The starting design is a 67-residue minibinder that lays its second and third helices, and the loop between them, across a bulb-type lectin domain from Takifugu. All structures here are computed, and every change in binding is a prediction rather than a measurement.

Target sequence: MSVTVLENGSELKRGDSVLSKNSKWIALFQHDGNFVVYRTEPVWASDTHGMDPTRLCMQEDCNLVMYNDEEKPRWHTNTSKGGRNTCVLSLTDEGKLVLKKDGQQLWNSDRDHGMK

Starting binder: SDEARAERMGARFKKLTGPAAEQSRKQYELLLRIYKNPRLSPAKKADFLLTMADVERELRGFERAAQ

Predicted structure:
């Protein structure tokens, strides 16, 4: 399964992906638990391979979080916000993951790796 | 070989048209392009084959619906 935008309240499972609009880049939540941006070679990774996450959740609080089957967090962007939120994760046509709240960038893969 | 089979499936799925299959077809094309990279490790190739098999099942479903 693939999407072009991952909205808050939605999740990726292992094997799911986010595609850029120009279809030249893919962010793949791999079966080994890693989340990796590719064009032909990896250009960014969460480095969660060999860990046990099964869900990558774009949460209502704007945090992007990996959970295992026991609901234990394994990785996150540390982007939690209070109040009402409209948050999306997308992959730009330049191969950059971007998390936005109400149209403003909170996090991007060029500047941040996320936290385990 | 796994690569030759994946290429045959890719060529087959390029014949699928229409909006319902478009996202899955684009996903398969990207996965196949990356899979064919000679620098991709054997472990990563195995992971890609699992994902490609899942997308192949989606695309075969679209083929059946189009018959």
């Amino acid at each position: 399964m693939s999407v072009t935008v991952l909205e808050n309240g939605s999740e990726l499972k292992r094997g799911d992906s986010v595609l850029s609009k120009n279809s030249k880049w893919i962010a793949l939540f791999q079966h080994d638990g890693n989340f990796v941006v590719y064009r032909t070679e990896p250009v960014w990774a969460s480095d969660t391979h060999g860990m046990d996450p099964t869900r990558l959740c774009m949460q209502e609080d704007c945090n992007l979080v990996m959970y295992n089957d026991e609901e234990k967090p394994r990785w996150h962007t540390n982007t939690s916000k209070g109040g009402r939120n409209t948050c999306v994760l997308s992959l730009t046509d330049e191969g950059k993951l971007v998390l936005k709240k109400d149209g403003q960038q909170l996090w991007n893969s060029d500047r941040d790796h996320g936290m385990k | 070989s796994d690569e030759a089979r994946a290429e045959r499936m890719g060529a087959r799925f390029k014949k699928l048209t229409g909006p319902a299959a478009e996202q899955s077809r684009k996903q398969y094309e990207l996965l196949l392009r990356i899979y064919k990279n000679p620098r991709l490790s054997p472990a990563k190739k195995a992971d890609f084959l699992l994902t490609m098999a899942d997308v192949e099942r989606e695309l075969r479903g679209f083929e059946r619906a189009a018959q």

On binder helix 2, Gln23 and Gln27 hydrogen-bond near the target's N-terminus, while Leu30, Leu31 and Ile34 cover a patch that includes target Leu19, Ile26 and Tyr38. The binder's loop reaches target Thr40 and Glu41. Helix 3 rests Phe48 against target Leu28 and Tyr38, and surrounds target His31 with Asp47, Leu50 and Thr51. Each design below is made from, and compared with, the best so far, called the reference.

## Design 1: F48Y and E58L

With F48Y and E58L, the binder is predicted to bind far more weakly than the reference. No reliable pose emerges. Tyrosine adds a hydroxyl to a ring that lies against target Leu28 and Tyr38, while leucine cannot make the hydrogen bond from Glu58 to the backbone of target Met1. Either could be costly, and both are dropped.

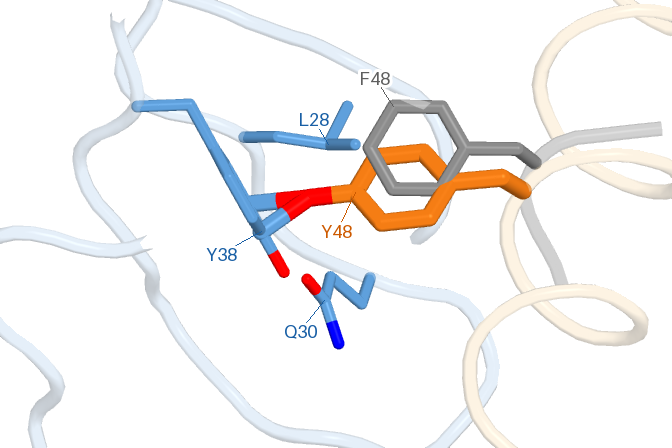
F48Y beside target Leu28, Gln30 and Tyr38, with the old side chain gray, the new one orange and target residues blue. Each close-up shows one of several predicted models, with close polar atoms joined by dashes; the text counts only contacts that most of the models share.

## Design 2: I34V

Introducing I34V sharply lowers predicted affinity. Ile34, on helix 2, fits against target Tyr38 and Thr40. Valine is only a methylene shorter, yet the variant cannot be placed with confidence, suggesting that this contact needs isoleucine's full reach.

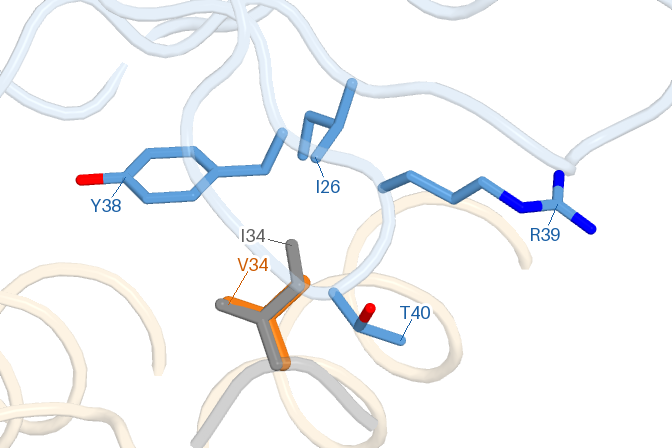
I34V with target Ile26, Tyr38, Arg39 and Thr40.

## Design 3: R33N

With R33N in place, modelled binding falls. Arg33, on helix 2, only grazes target Thr40, and asparagine makes no lasting contact. So light a touch hardly explains the loss, although asparagine's shorter reach and poorer helix propensity may contribute. Arginine stays.

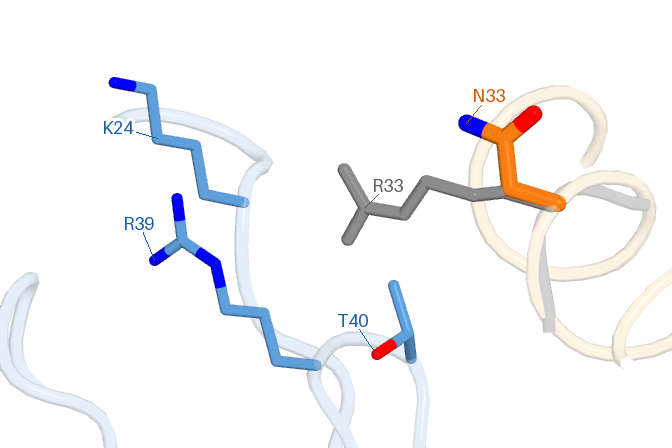
R33N near target Lys24, Arg39 and Thr40.

## Design 4: R39K

Following R39K, the target is expected to be bound better than by the reference. Both arginine and lysine at this loop position form a salt bridge with target Glu41, so the charge pairing survives and the contacts do not account for the gain. This design becomes the reference.

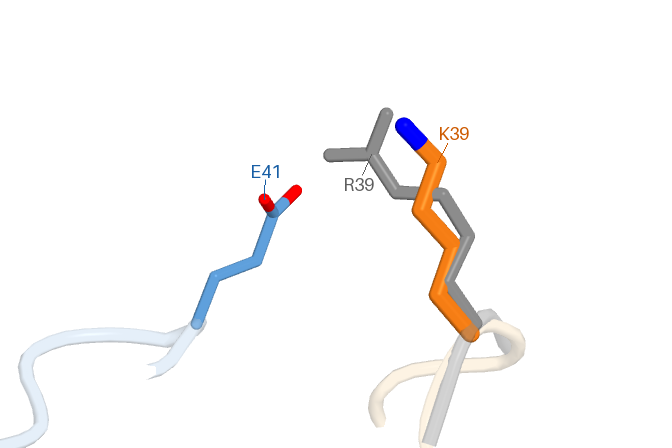
R39K and target Glu41.

## Design 5: L30A and I34K

In the calculations, L30A with I34K appears to compromise binding severely. The pose becomes uncertain. Leu30 spans target Leu19, Ser23, Lys24 and Ile26, and alanine would leave much of that surface uncovered. Lysine puts a charge where Ile34 meets target Tyr38. Both changes plausibly erode helix 2's nonpolar face, though their effects cannot be separated.

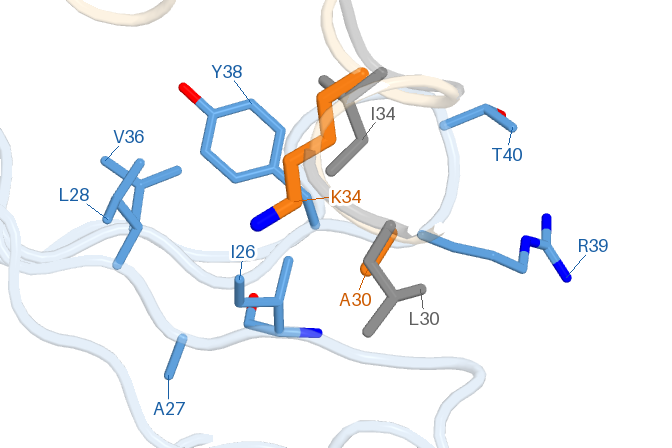
L30A and I34K laid onto the earlier design's pose, near target Ile26, Leu28, Tyr38 and Thr40.

## Design 6: K26E and E58K

A binder carrying K26E and E58K is predicted to bind much more weakly than the reference. It has no dependable pose. These charge reversals affect Lys26 on helix 2, which leans on target Ser23, and Glu58 on helix 3, which hydrogen-bonds to the target's Met1 backbone. Lysine cannot accept a hydrogen bond as glutamate does, but the pair does not isolate that effect.

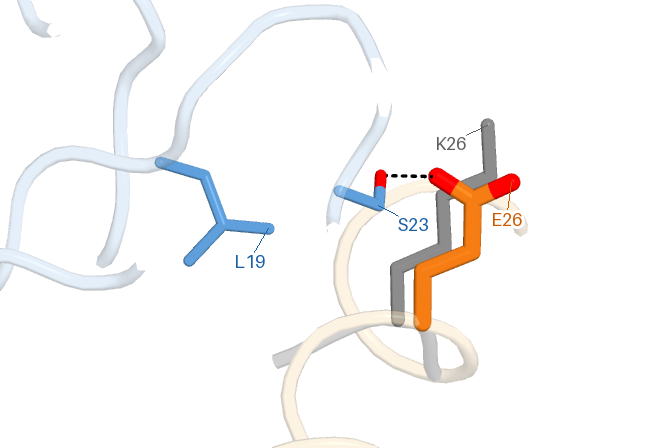
K26E beside target Leu19 and Ser23.

## Design 7: K44F

Introducing K44F greatly reduces computed affinity. Lys44, early in helix 3, hydrogen-bonds to target Tyr38 in the starting design but only brushes Tyr38 and Pro42 in the reference. With so little contact to lose, the absence of a credible pose may reflect poor room for a rigid ring.

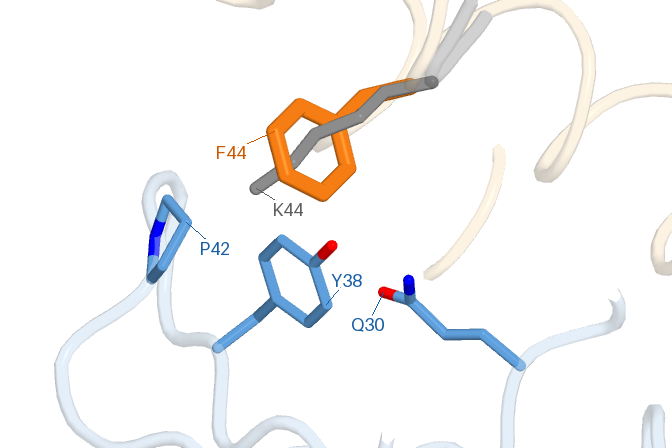
K44F with target Gln30, Tyr38 and Pro42.

## Design 8: D47E

With D47E in place, predicted binding falls steeply. Asp47, on helix 3, hydrogen-bonds to the backbone of target His31 and Asp32, despite the latter's like charge, and glutamate keeps those bonds. Helix 2, however, shifts its contacts: Lys26 leaves target Ser23, Leu30 trades target Leu19 and Ser23 for Trp25, and Ile34 picks up target Arg39 and Thr40. The longer acid may hold its bonds only by displacing the binder.

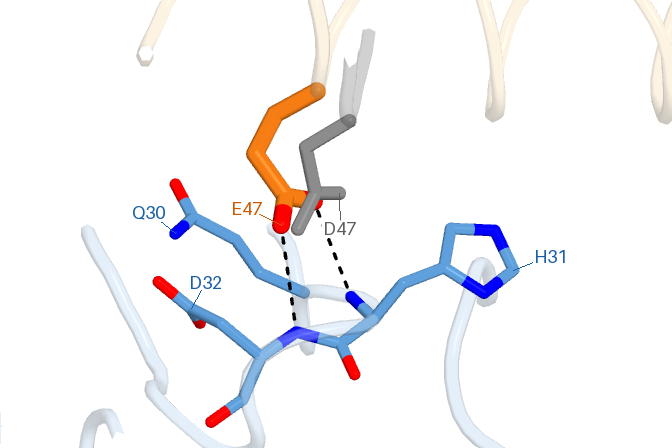
D47E with target Gln30, His31 and Asp32.

## Design 9: D54E

Following D54E, the model expects better binding than from the reference. Asp54, farther along helix 3, scarcely reaches target His31, whereas glutamate hydrogen-bonds to it. The extra methylene that is unwelcome at position 47 seems to close a gap here. Glu54 joins Lys39 in the new reference.

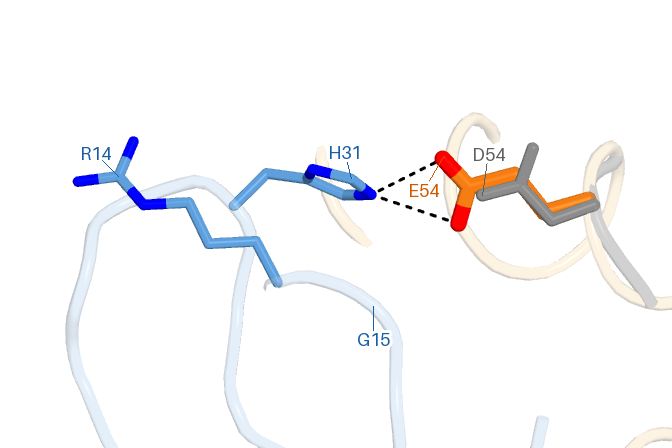
D54E near target Arg14, Gly15 and His31.

## Design 10: I34F

By computation, I34F appears to weaken binding drastically. Isoleucine's fit against target Tyr38 and Thr40 gives way to an unresolved pose. Since both valine and phenylalanine fare badly, the site probably selects for shape as well as hydrophobicity.

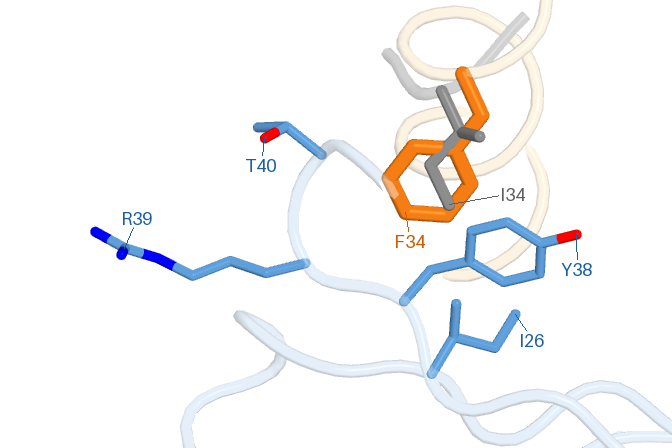
I34F with target Ile26, Tyr38, Arg39 and Thr40.

## Design 11: F48W

The F48W binder is predicted to bind far more weakly than the reference. Tryptophan still lies against target Leu28 and Tyr38, and binder Thr51 gains contact with Leu28. But neighboring Asp47 loses its packing on target His31 and its hydrogen bonds to the backbone of His31 and Asp32. The larger ring may pry this part of helix 3 away from its polar partners.

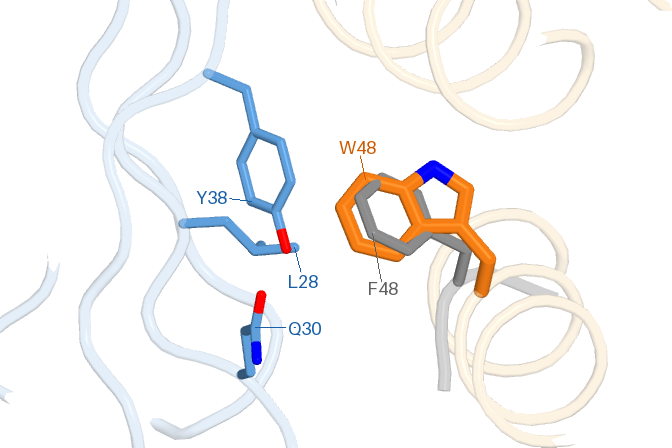
F48W with target Leu28, Gln30 and Tyr38.

## Design 12: K44L and R60I

Introducing K44L and R60I raises predicted affinity. Leu44 lightly touches target Gln30, Asp32 and Tyr38, where lysine skims only Tyr38, and position 60 makes no steady contact before or after. Elsewhere, Asp47 gains packing on target Gln30, and Thr51 recovers its hydrogen bond to target His31. Helix 3 may be seated better, but neither substitution can be credited alone. Both enter the reference.

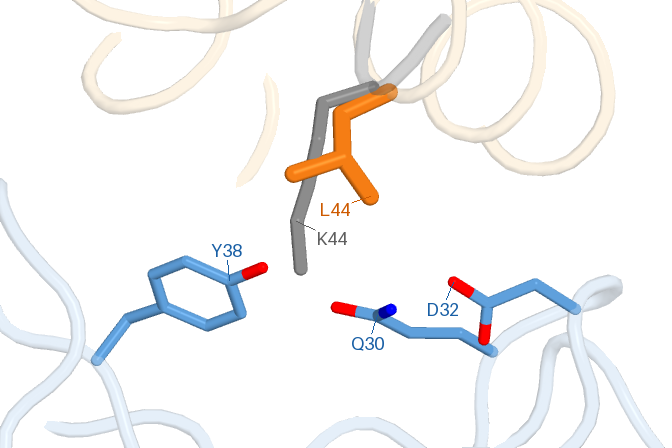
K44L with target Gln30, Asp32 and Tyr38.

## Design 13: L30W and L50R

With L30W and L50R in place, modelled binding drops heavily. No convincing pose is found. Tryptophan may crowd the patch Leu30 occupies between target Leu19 and Ile26, while arginine brings a long, charged side chain to where Leu50 meets target His31. Either or both may be responsible.

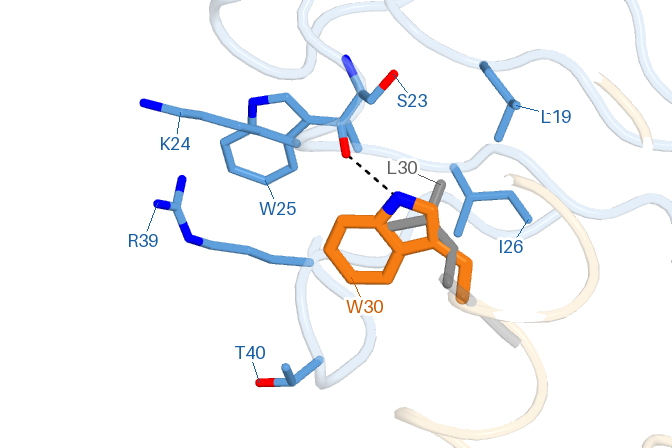
L30W among target Leu19, Ser23, Lys24, Trp25 and Ile26.

## Design 14: K26H

Following K26H, the target is expected to be bound about as well as by the reference. Histidine keeps lysine's packing against target Ser23 and adds a hydrogen bond to it. If the site is exposed, that bond may merely replace one to water. Lys26 is retained.

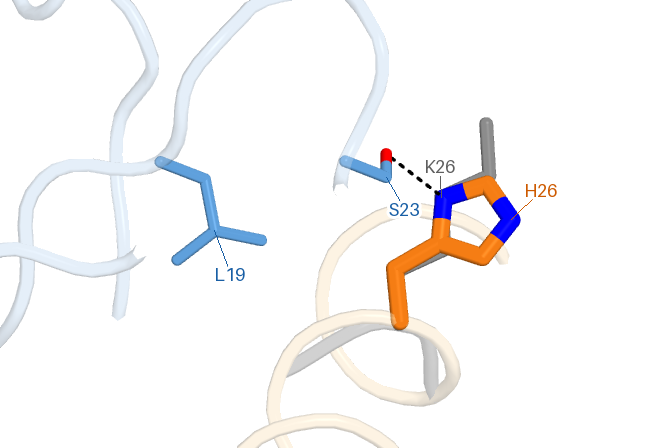
K26H beside target Leu19 and Ser23.

## Design 15: L31M

In the model, L31M appears to compromise binding. Methionine extends this helix 2 position's contact from target Ile26 to Leu28, and other binder residues newly touch target Val3, Trp25 and Arg39. However, Gln27 loses its hydrogen bond to the target's Met1 backbone, and Leu30 leaves target Leu19 and Ser23. As with D47E, the new contacts seem a poor exchange for the original seating.

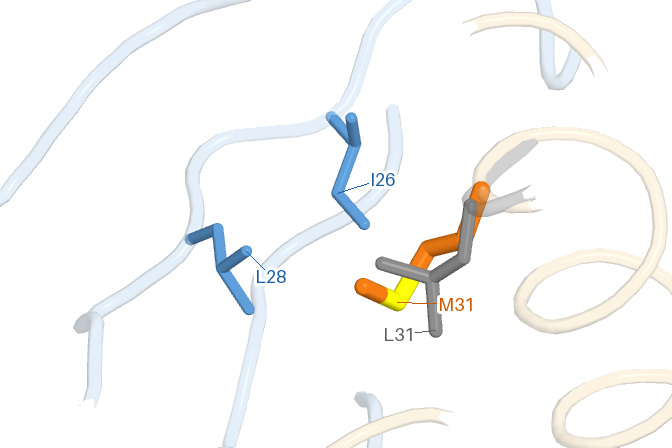
L31M with target Ile26 and Leu28.

## Design 16: K26Q

The K26Q binder is predicted to bind about as strongly as the reference. Like histidine, glutamine both packs against target Ser23 and hydrogen-bonds to it without evident benefit. The position apparently does not need a positive charge, and the reference is unchanged.

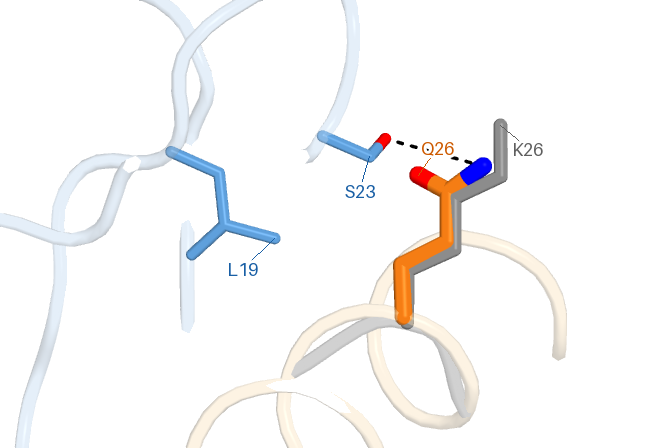
K26Q beside target Leu19 and Ser23.

## Design 17: I34F

Introducing I34F, now alongside Leu44 and Ile60, again lowers predicted affinity sharply. Isoleucine's contacts with target Tyr38 and Thr40 are once more replaced by an uncertain pose. The changes on helix 3 evidently do not help helix 2 accommodate the ring.

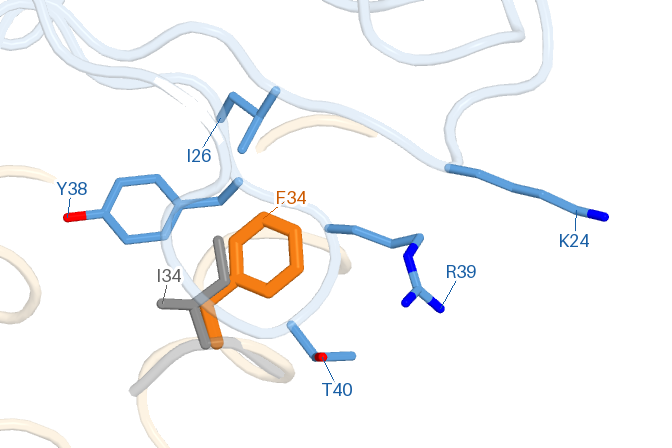
I34F with target Lys24, Ile26, Tyr38, Arg39 and Thr40.

## The resulting binder

The best overall is design 12, carrying R39K, K44L, D54E and R60I. It is predicted to bind far better than the starting design, and its interface is modelled with confidence.

Final binder: SDEARAERMGARFKKLTGPAAEQSRKQYELLLRIYKNPKLSPALKADFLLTMAEVERELIGFERAAQ

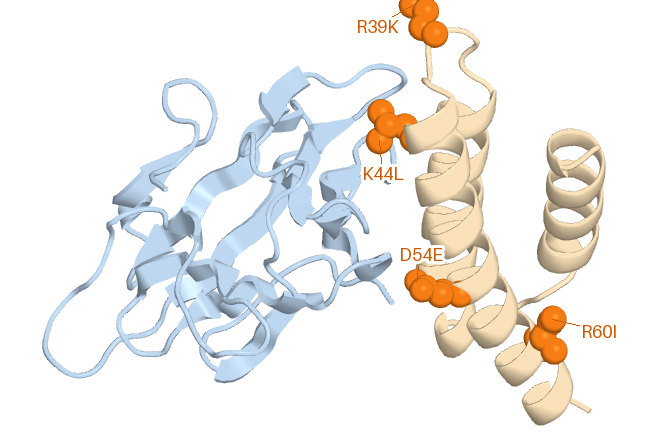
The final complex, with the target pale blue, the binder pale orange and side chains that differ from the start as orange spheres.

## What this target wants

The predictions favor a closely fitted nonpolar center: binder Leu30 and Leu31 over target Ile26, with Leu30 also reaching Leu19; Ile34 against target Tyr38 and Thr40; and Phe48 against target Leu28 and Tyr38. Valine or phenylalanine at 34, methionine at 31 and tryptophan at 48 are all disfavored.

Around target His31, they favor acids of the proper length, a short Asp47 for the backbone and a longer Glu54, with Leu50 and Thr51 alongside. At the target's N-terminus, binder Gln23, Gln27 and Glu58 supply hydrogen bonds, though none is varied alone. Lysine is preferred to arginine at 39, opposite target Glu41. Arginine is preferred to asparagine at 33, and in the final model it hydrogen-bonds to the backbone of target Lys24 and Arg39.

There is some latitude at the edges. Binder position 26 takes lysine, histidine or glutamine about equally, and leucine at 44 is favored in company with Ile60, whereas phenylalanine there is disfavored. Above all, the predictions argue against added bulk or length that gains a local contact while unseating Leu30 or breaking Asp47's hold on the target backbone.